Q: What is the target, and where does the binder sit?

A: It is a LexA repressor DNA-binding domain-containing protein from the Brucella/Ochrobactrum group. The site combines a helical surface, bearing aromatic and charged side chains, with a neighboring serine-rich loop.

Q: The binder is an antibody Fv, with each chain numbered sequentially.

Target: MNTLTPKQKEALDFIKGYIAANGYGPSYDEIRVGLGFSSRTSGHRLVHSLVKRGAIEKPAGLARCYSFPKGRAA

Starting design: VH: QVQLVQSGAEVKKPGASVKVSCKASGYTFTDDDMHWVRQAPGQGLEWMGRIDPEDGETKYAPRLQDRVTMTRDTSTSTVYMELSSLRSEDTAVYYCARYITGYRSYGAGADYWGQGTTVTVSS VL: DVVMTQSPLSLPVTLGQPASISCKSSQSLLFANLFDFLNWFQQRPGQSPRRLIYKASIRDSGVPDRFSGSGSGTDFTLKISRVEAEDVGVYYCMQSLEDPHTFGQGTRLEIK

The predicted pose of the binder on its target:
């Protein structure tokens, strides 16, 4: 299920760590900065790819809200 | 094995432009930004800018923004840095570099620098 | 731009003795209560720079454990526990939190 690319895995781990440290999720710009990317769209592209892969759920239009699906039946 | 190989030394007159190439191999070219850093003789390091090879988006140092252009060619895994309106103060060694500075763990702790390209601007 | 200030700028050291280099930033480099965007580079004579430390305290792969980084926020230190002949060169701190990335002035380490 979770065959994430290394970049996607790092993005997921960053989001989880950010929430653990701050109590809420990072903005797209904070994802970009925290992972060290220059492109303005990197945060959005990474979140989109994680949602598409089923690694996170992200409500449209709700900034800083993330949920993590519990373990899935294999 | 990661390598960054730069084009050769250049001698230019004031007012000209220079374009330095940096060919990457040994990693997925589009995964990481490429940075350009220069060093004037006997001086410290100055960051010039970076390019995201995936979409070509750039960030430039404000001091150079009007004169620097960075581009890439994904088919050859090559980035280019062009500096226009050259002055004697632009005499330096120019480095391309891939370094990972954020939270990221893949490739984390590894940096790679080109061998440097000497650009001499003289009358 | 974030100003990075190193001290000392010249550091003569006896072989086998410790060395310490200070780096101060004009603003906090601590990101999101997670880590500091502070890097240490070494440049040996005639060579390209090489990163030693990232996230203030994490050694890059292949960097000897005699190098250690510490500090957070605005004050950072690079330490070499026992200086060896191969450590001769210039050491730079660099912040990578904000564009443009900015370097300290460099500290030239020499063997007495």
């Amino acid at each position: 299920m979770n065959t994430l690319t290394p970049k996607q895995k790092e993005a997921l781990d960053f989001i989880k760590g950010y929430i653990a440290a701050n109590g809420y999720g990072p903005s797209y710009d904070e994802i970009r900065v925290g992972l060290g990317f220059s492109s303005r769209t990197s945060g959005h592209r990474l979140v989109h790819s994680l949602v598409k892969r089923g690694a996170i759920e992200k409500p449209a239009g709700l900034a800083r809200c993330y949920s993590f699906p519990k373990g899935r039946a294999a | 094995q990661v390598q960054l190989v730069q084009s050769g030394a250049e001698v230019k007159k004031p007012g000209a432009s220079v374009k330095v190439s940096c060919k990457a191999s040994g990693y997925t070219f589009t995964d990481d930004d490429m940075h350009w850093v220069r060093q004037a003789p006997g001086q410290g390091l100055e960051w010039m800018g970076r390019i995201d090879p995936e979409d070509g988006e750039t960030k430039y140092a404000p001091r150079l923004q009007d004169r620097v252009t960075m581009t890439r060619d994904t088919s050859t895994s090559t980035v280019y840095m062009e500096l226009s309106s050259l002055r004697s103060e632009d005499t330096a060694v120019y480095y391309c570099a891939r370094y990972i500075t954020g939270y990221r763990s893949y490739g984390a702790g590894a940096d790679y620098w080109g061998q440097g390209t000497t650009v001499t601007v003289s009358s | 731009d974030v100003v990075m200030t190193q001290s000392p700028l010249s550091l003569p050291v006896t072989l086998g003795q410790p060395a310490s280099i200070s780096c101060k930033s004009s603003q906090s480099l601590l990101f999101a209560n997670l880590f500091d965007f502070l890097n240490w580079f070494q440049q040996r004579p005639g060579q390209s720079p090489r990163r030693l430390i990232y996230k203030a305290s994490i050694r890059d792969s292949g960097v000897p454990d005699r190098f250690s980084g510490s500090g957070s926020g605005t004050d950072f230190t690079l330490k070499i526990s026992r200086v060896e002949a191969e450590d001769v060169g210039v050491y730079y701190c660099m912040q990578s939190l904000e564009d443009p990335h900015t370097f300290g002035q460099g500290t030239r380490l020499e063997i007495k």

How are candidates judged?

A: Each is compared with the incumbent, the best design so far. All structures and binding changes are computed, with nothing measured in the lab.

Q: What does VH A108G, in CDR-H3, do?

A: It is expected to reduce affinity sharply. A108 has no steady target contact, yet the candidate cannot be placed reliably. Glycine may make the loop too flexible.

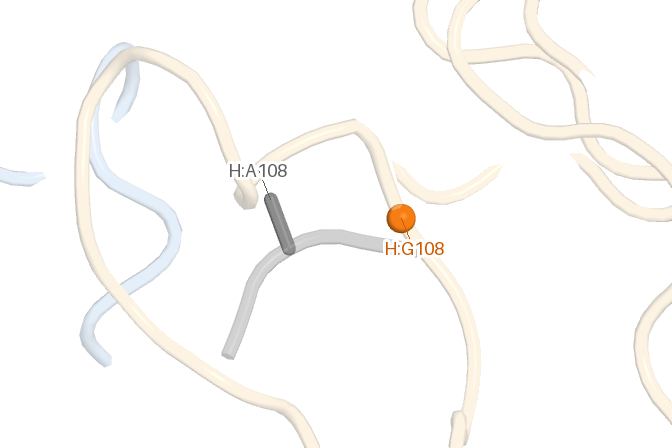
VH A108G is overlaid on the incumbent's pose, old side chain gray and new orange, with no target residue (blue in other close-ups) near enough to draw. Each close-up shows one of several predicted models, with close polar atoms joined by dashes; some don't hold up in repeat predictions, and the text doesn't count them.

Q: And VL F31S, in CDR-L1?

A: A large loss of affinity is predicted. F31 lies against target F14, E30, V33 and G34, whereas serine leaves the pose uncertain. A small polar group probably cannot cover that patch.

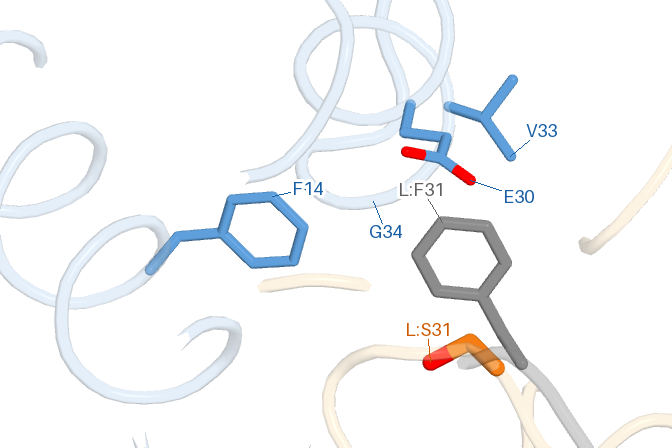
VL F31S is overlaid on the incumbent's pose beside target F14, E30, V33 and G34.

Q: What about VL L34N, in the same loop?

A: This is also expected to reduce affinity greatly. Leucine nestles against target F14, Y18 and A21, and no dependable pose emerges with asparagine. Its amide likely suits these hydrophobic neighbors poorly.

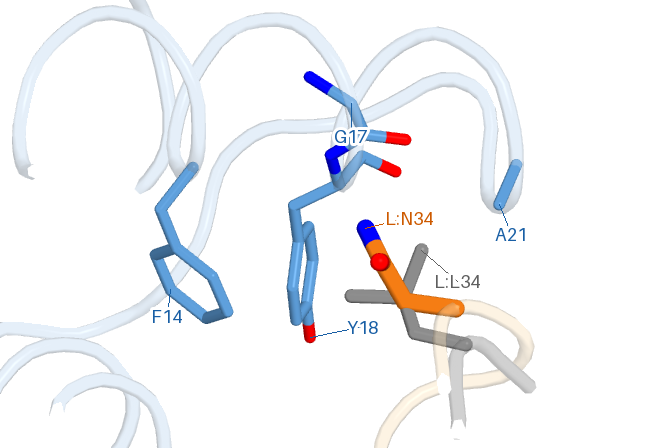
VL L34N is shown with target F14, G17, Y18 and A21.

Q: How does VH D33F with VL A32N fare?

A: Predicted affinity falls steeply. VH D33, in CDR-H1, hydrogen bonds to the side chain and backbone of target S38. VL A32 touches target Y18 and hydrogen bonds through its backbone to N22. The new arrangement is unresolved. Phenylalanine cannot supply aspartate's hydrogen bonds, but either mutation could be responsible.

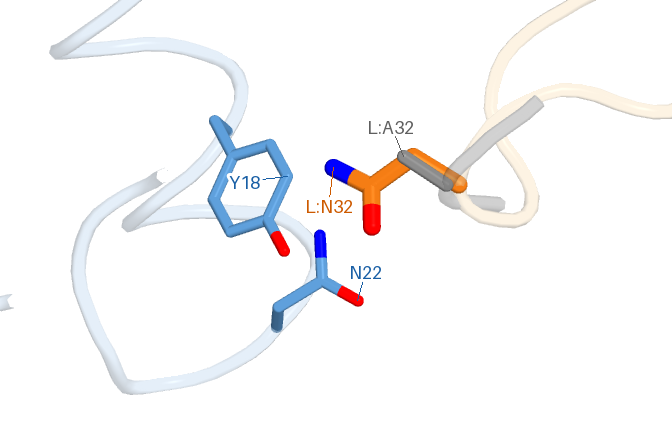
VL A32N is overlaid on the incumbent's pose beside target Y18 and N22.

Q: And VH D31S, in CDR-H1?

A: Affinity is expected to stay about the same, so the incumbent remains. Both residues only graze target K7 and F37, suggesting the charge matters little here. Elsewhere, VH Y106 picks up contact with target K9.

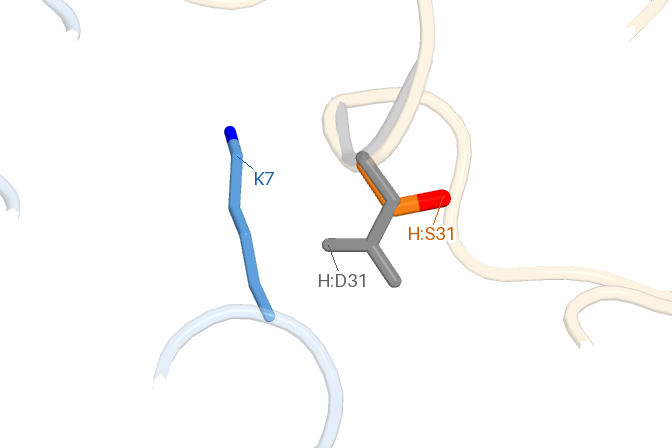
VH D31S is shown with target K7.

Q: What happens with VH D52Q and VH Y103M?

A: The pair is expected to reduce affinity severely. D52, in CDR-H2, touches target S39 and forms a salt bridge with R45. Y103, in CDR-H3, rests on target D13, F14 and L35, with a backbone hydrogen bond to G34. The candidate has no trustworthy pose, and losing the charge, the ring or both may be why.

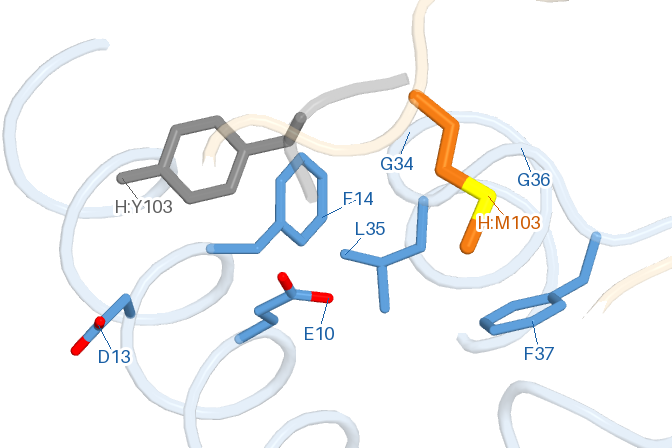
VH Y103M is overlaid on the incumbent's pose near target D13, F14, G34 and L35.

Q: And VH E54D with VH S105R?

A: Predicted affinity is essentially unchanged, and neither is kept. Shortening E54, in CDR-H2, gives up salt bridges to target K7 and R45, leaving only a brush with R45. In CDR-H3, S105 hardly reaches target E10, while arginine adds a backbone hydrogen bond to it and a salt bridge to D13. Loss and gain may cancel.

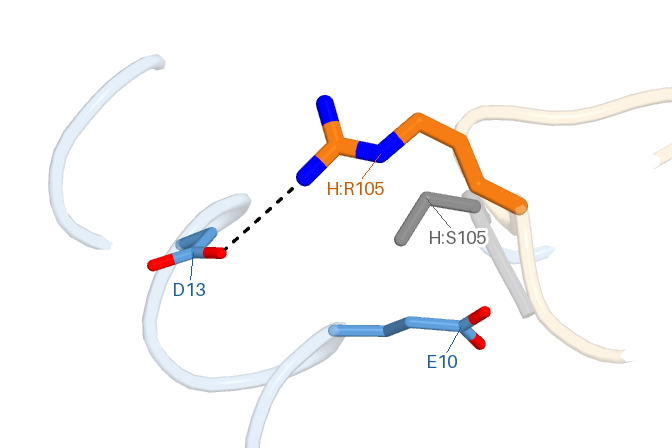
VH S105R is shown with target E10 and D13.

Q: What about VH Y106D with VL N33T?

A: This candidate is expected to reduce affinity. VH Y106 meets target E10 through packing and a backbone hydrogen bond, and VL N33 hydrogen bonds to target N22. The new contacts are uncertain. Aspartate might repel E10, though its effect cannot be separated from threonine's.

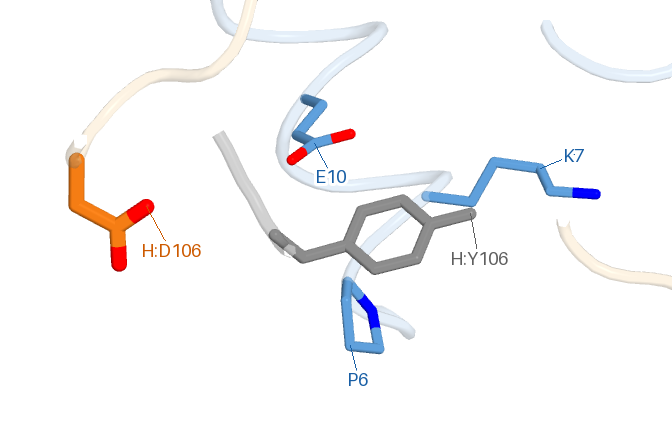
VH Y106D is overlaid on the incumbent's pose beside target P6, K7 and E10.

Q: How about VH T58A with VH Y99F?

A: Together they are expected to enhance affinity greatly, and this candidate becomes the incumbent. Neither position, in CDR-H2 and CDR-H3 respectively, steadily touches the target before or after, although VL L34 gains contact with target G17. Removing the hydroxyls may let the loops settle differently, but the contacts do not establish a cause or single out either mutation.

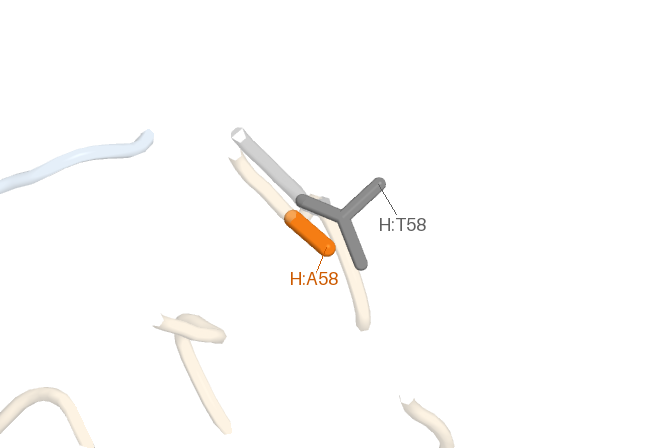
VH T58A is shown, with no target residue near enough to draw.

Q: On that background, what does VL F31R do?

A: Expected affinity drops sharply. Arginine keeps none of the ring's steady contacts with target F14, E30, V33 and G34, and VL L34 loses target G17. No salt bridge to E30 appears, which suggests this spot rewards packing over charge.

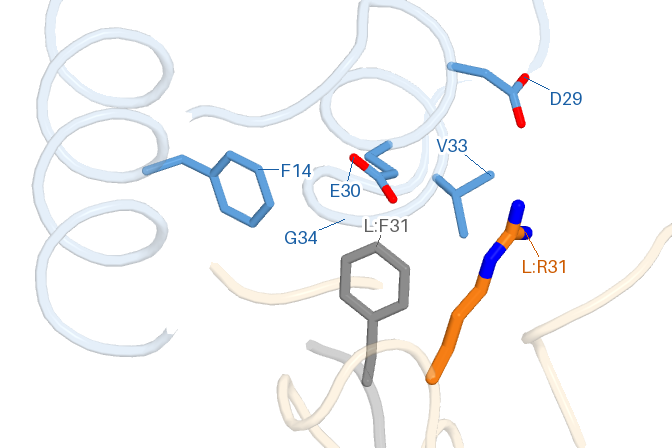
VL F31R is shown with target F14, D29, E30, V33 and G34.

Q: And VH D33Y with VH Y106R?

A: A large reduction in affinity is predicted. In the incumbent, D33 hydrogen bonds to target S38, while Y106 leans on target P6 and bonds through its backbone to E10. The candidate cannot be positioned with confidence. Tyrosine may crowd S38, but the arginine could also contribute.

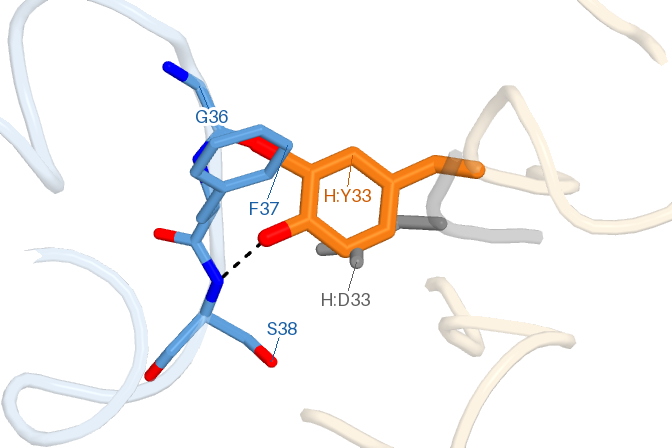
VH D33Y is shown with target G36, F37 and S38.

Q: What about VL A32Y with VL L97M?

A: They are expected to reduce affinity. Tyrosine retains alanine's contacts with target Y18 and N22 and adds packing and a hydrogen bond to E30. Position 97, in CDR-L3, only skims target V33 either way. These contacts do not explain the decline.

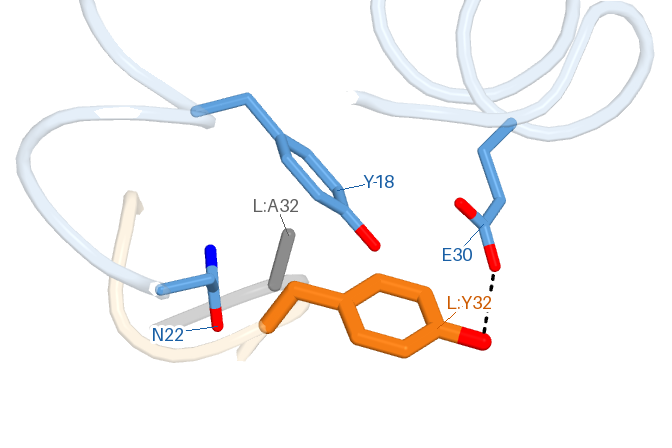
VL A32Y is shown with target Y18, E30 and N22.

Q: How does VH G102N with VH Y103M fare?

A: Predicted affinity is much lower. G102 lightly touches target G34 and L35, while Y103 covers target D13 and F14 and shares a backbone hydrogen bond with G34. No reliable pose remains. Asparagine may strain the loop, or methionine may replace the ring poorly.

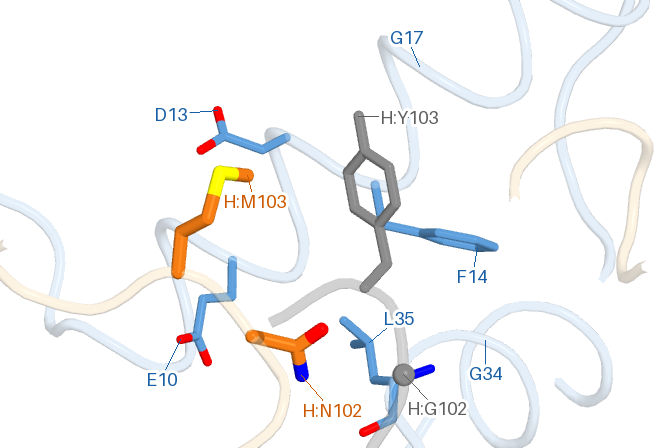
VH G102N and Y103M are overlaid on the incumbent's pose near target D13, F14, G34 and L35.

Q: And VH Y103L alone?

A: It is expected to reduce affinity strongly. Leucine keeps target F14 and the backbone bond to G34 but loses D13. VH Y106 trades its hydrogen bond to target E10 for packing, and VL L34 loses target G17. Hydrophobicity alone seems insufficient, and tyrosine's reach and flat shape probably matter.

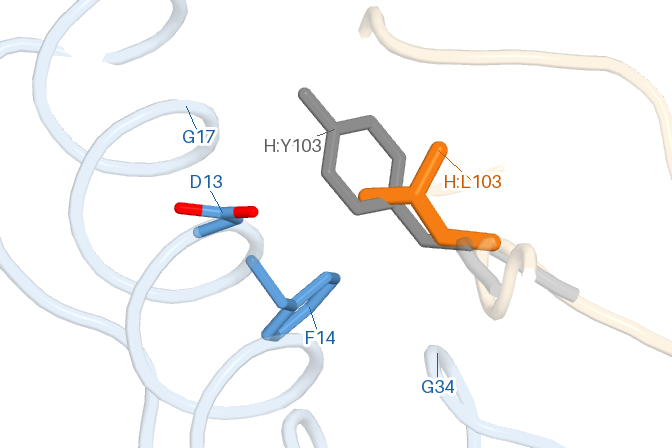
VH Y103L is shown with target D13, F14, G17 and G34.

Q: What does VL F31E do?

A: A steep fall in affinity is expected. The ring's fit against target F14, E30, V33 and G34 gives way to an uncertain pose. Glutamate may repel E30, but since serine and arginine also fare badly, lost hydrophobic packing is the likelier common cause.

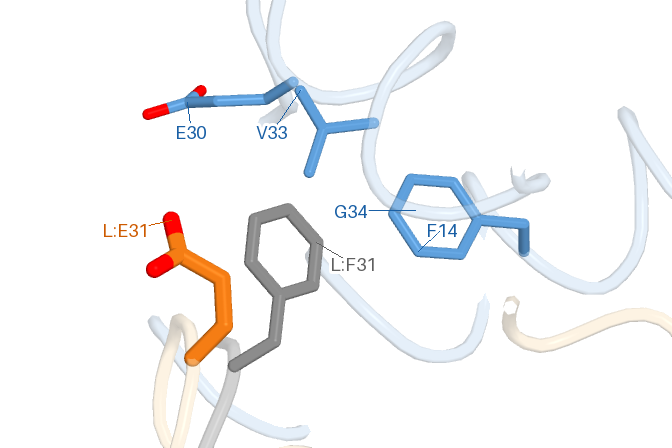
VL F31E is shown with target F14, E30, V33 and G34.

Q: And VH A110S, in CDR-H3?

A: It is expected to enhance affinity, making this candidate the incumbent. Neither alanine nor serine steadily contacts the target. VH Y106 gains packing against target E10, while VH D31 loses a backbone hydrogen bond to target K7 and VH D52 loses its salt bridge to target R45. These mixed shifts leave the gain unexplained, though an effect on loop shape is plausible.

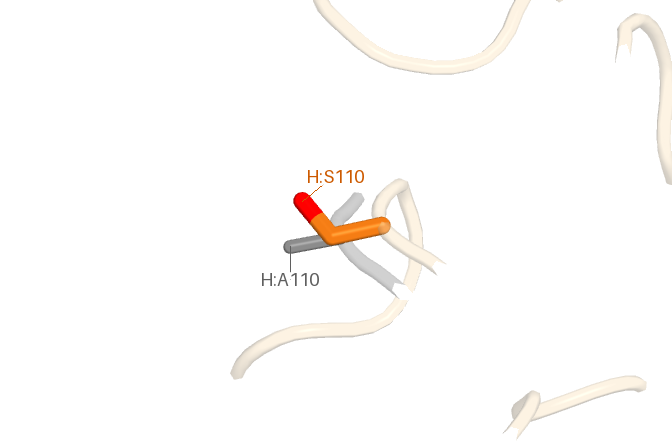
VH A110S is shown, with no target residue near enough to draw.

Q: Which design is best overall?

A: The one carrying VH T58A, Y99F and A110S. Its interface is confidently modelled, and its predicted affinity is far above the starting design's.

Final design: VH: QVQLVQSGAEVKKPGASVKVSCKASGYTFTDDDMHWVRQAPGQGLEWMGRIDPEDGEAKYAPRLQDRVTMTRDTSTSTVYMELSSLRSEDTAVYYCARFITGYRSYGAGSDYWGQGTTVTVSS VL: DVVMTQSPLSLPVTLGQPASISCKSSQSLLFANLFDFLNWFQQRPGQSPRRLIYKASIRDSGVPDRFSGSGSGTDFTLKISRVEAEDVGVYYCMQSLEDPHTFGQGTRLEIK

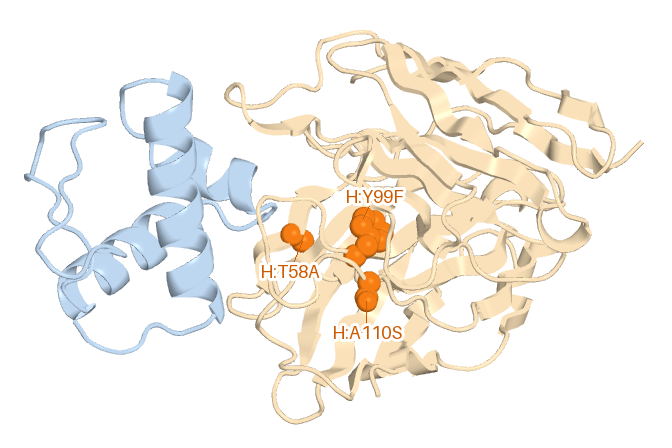
The final complex is shown with the target pale blue, the binder pale orange and the mutated side chains as orange spheres.

Q: What does this target want from a binder?

A: The predictions favor hydrophobic cover around target F14: phenylalanine at VL 31, leucine at VL 34 and tyrosine at VH 103, each supported by single mutations. They disfavor small polar or charged residues at VL 31, asparagine at VL 34 and leucine at VH 103.

Around that core, the modelled interface pairs VH D33 with target S38, acidic VH E54, D55 and E57 with target K7, R45 and R40, and VH R104 and Y106 with target E10. Support here is less direct, coming from contacts and paired mutations. Bulky aromatics at VH 33 look risky on the same basis.

Finally, the predictions favor keeping those contact residues while making small changes behind them, as in VH A58 with F99, and VH S110. Such positions still need care, since glycine at VH 108 is expected to reduce affinity sharply.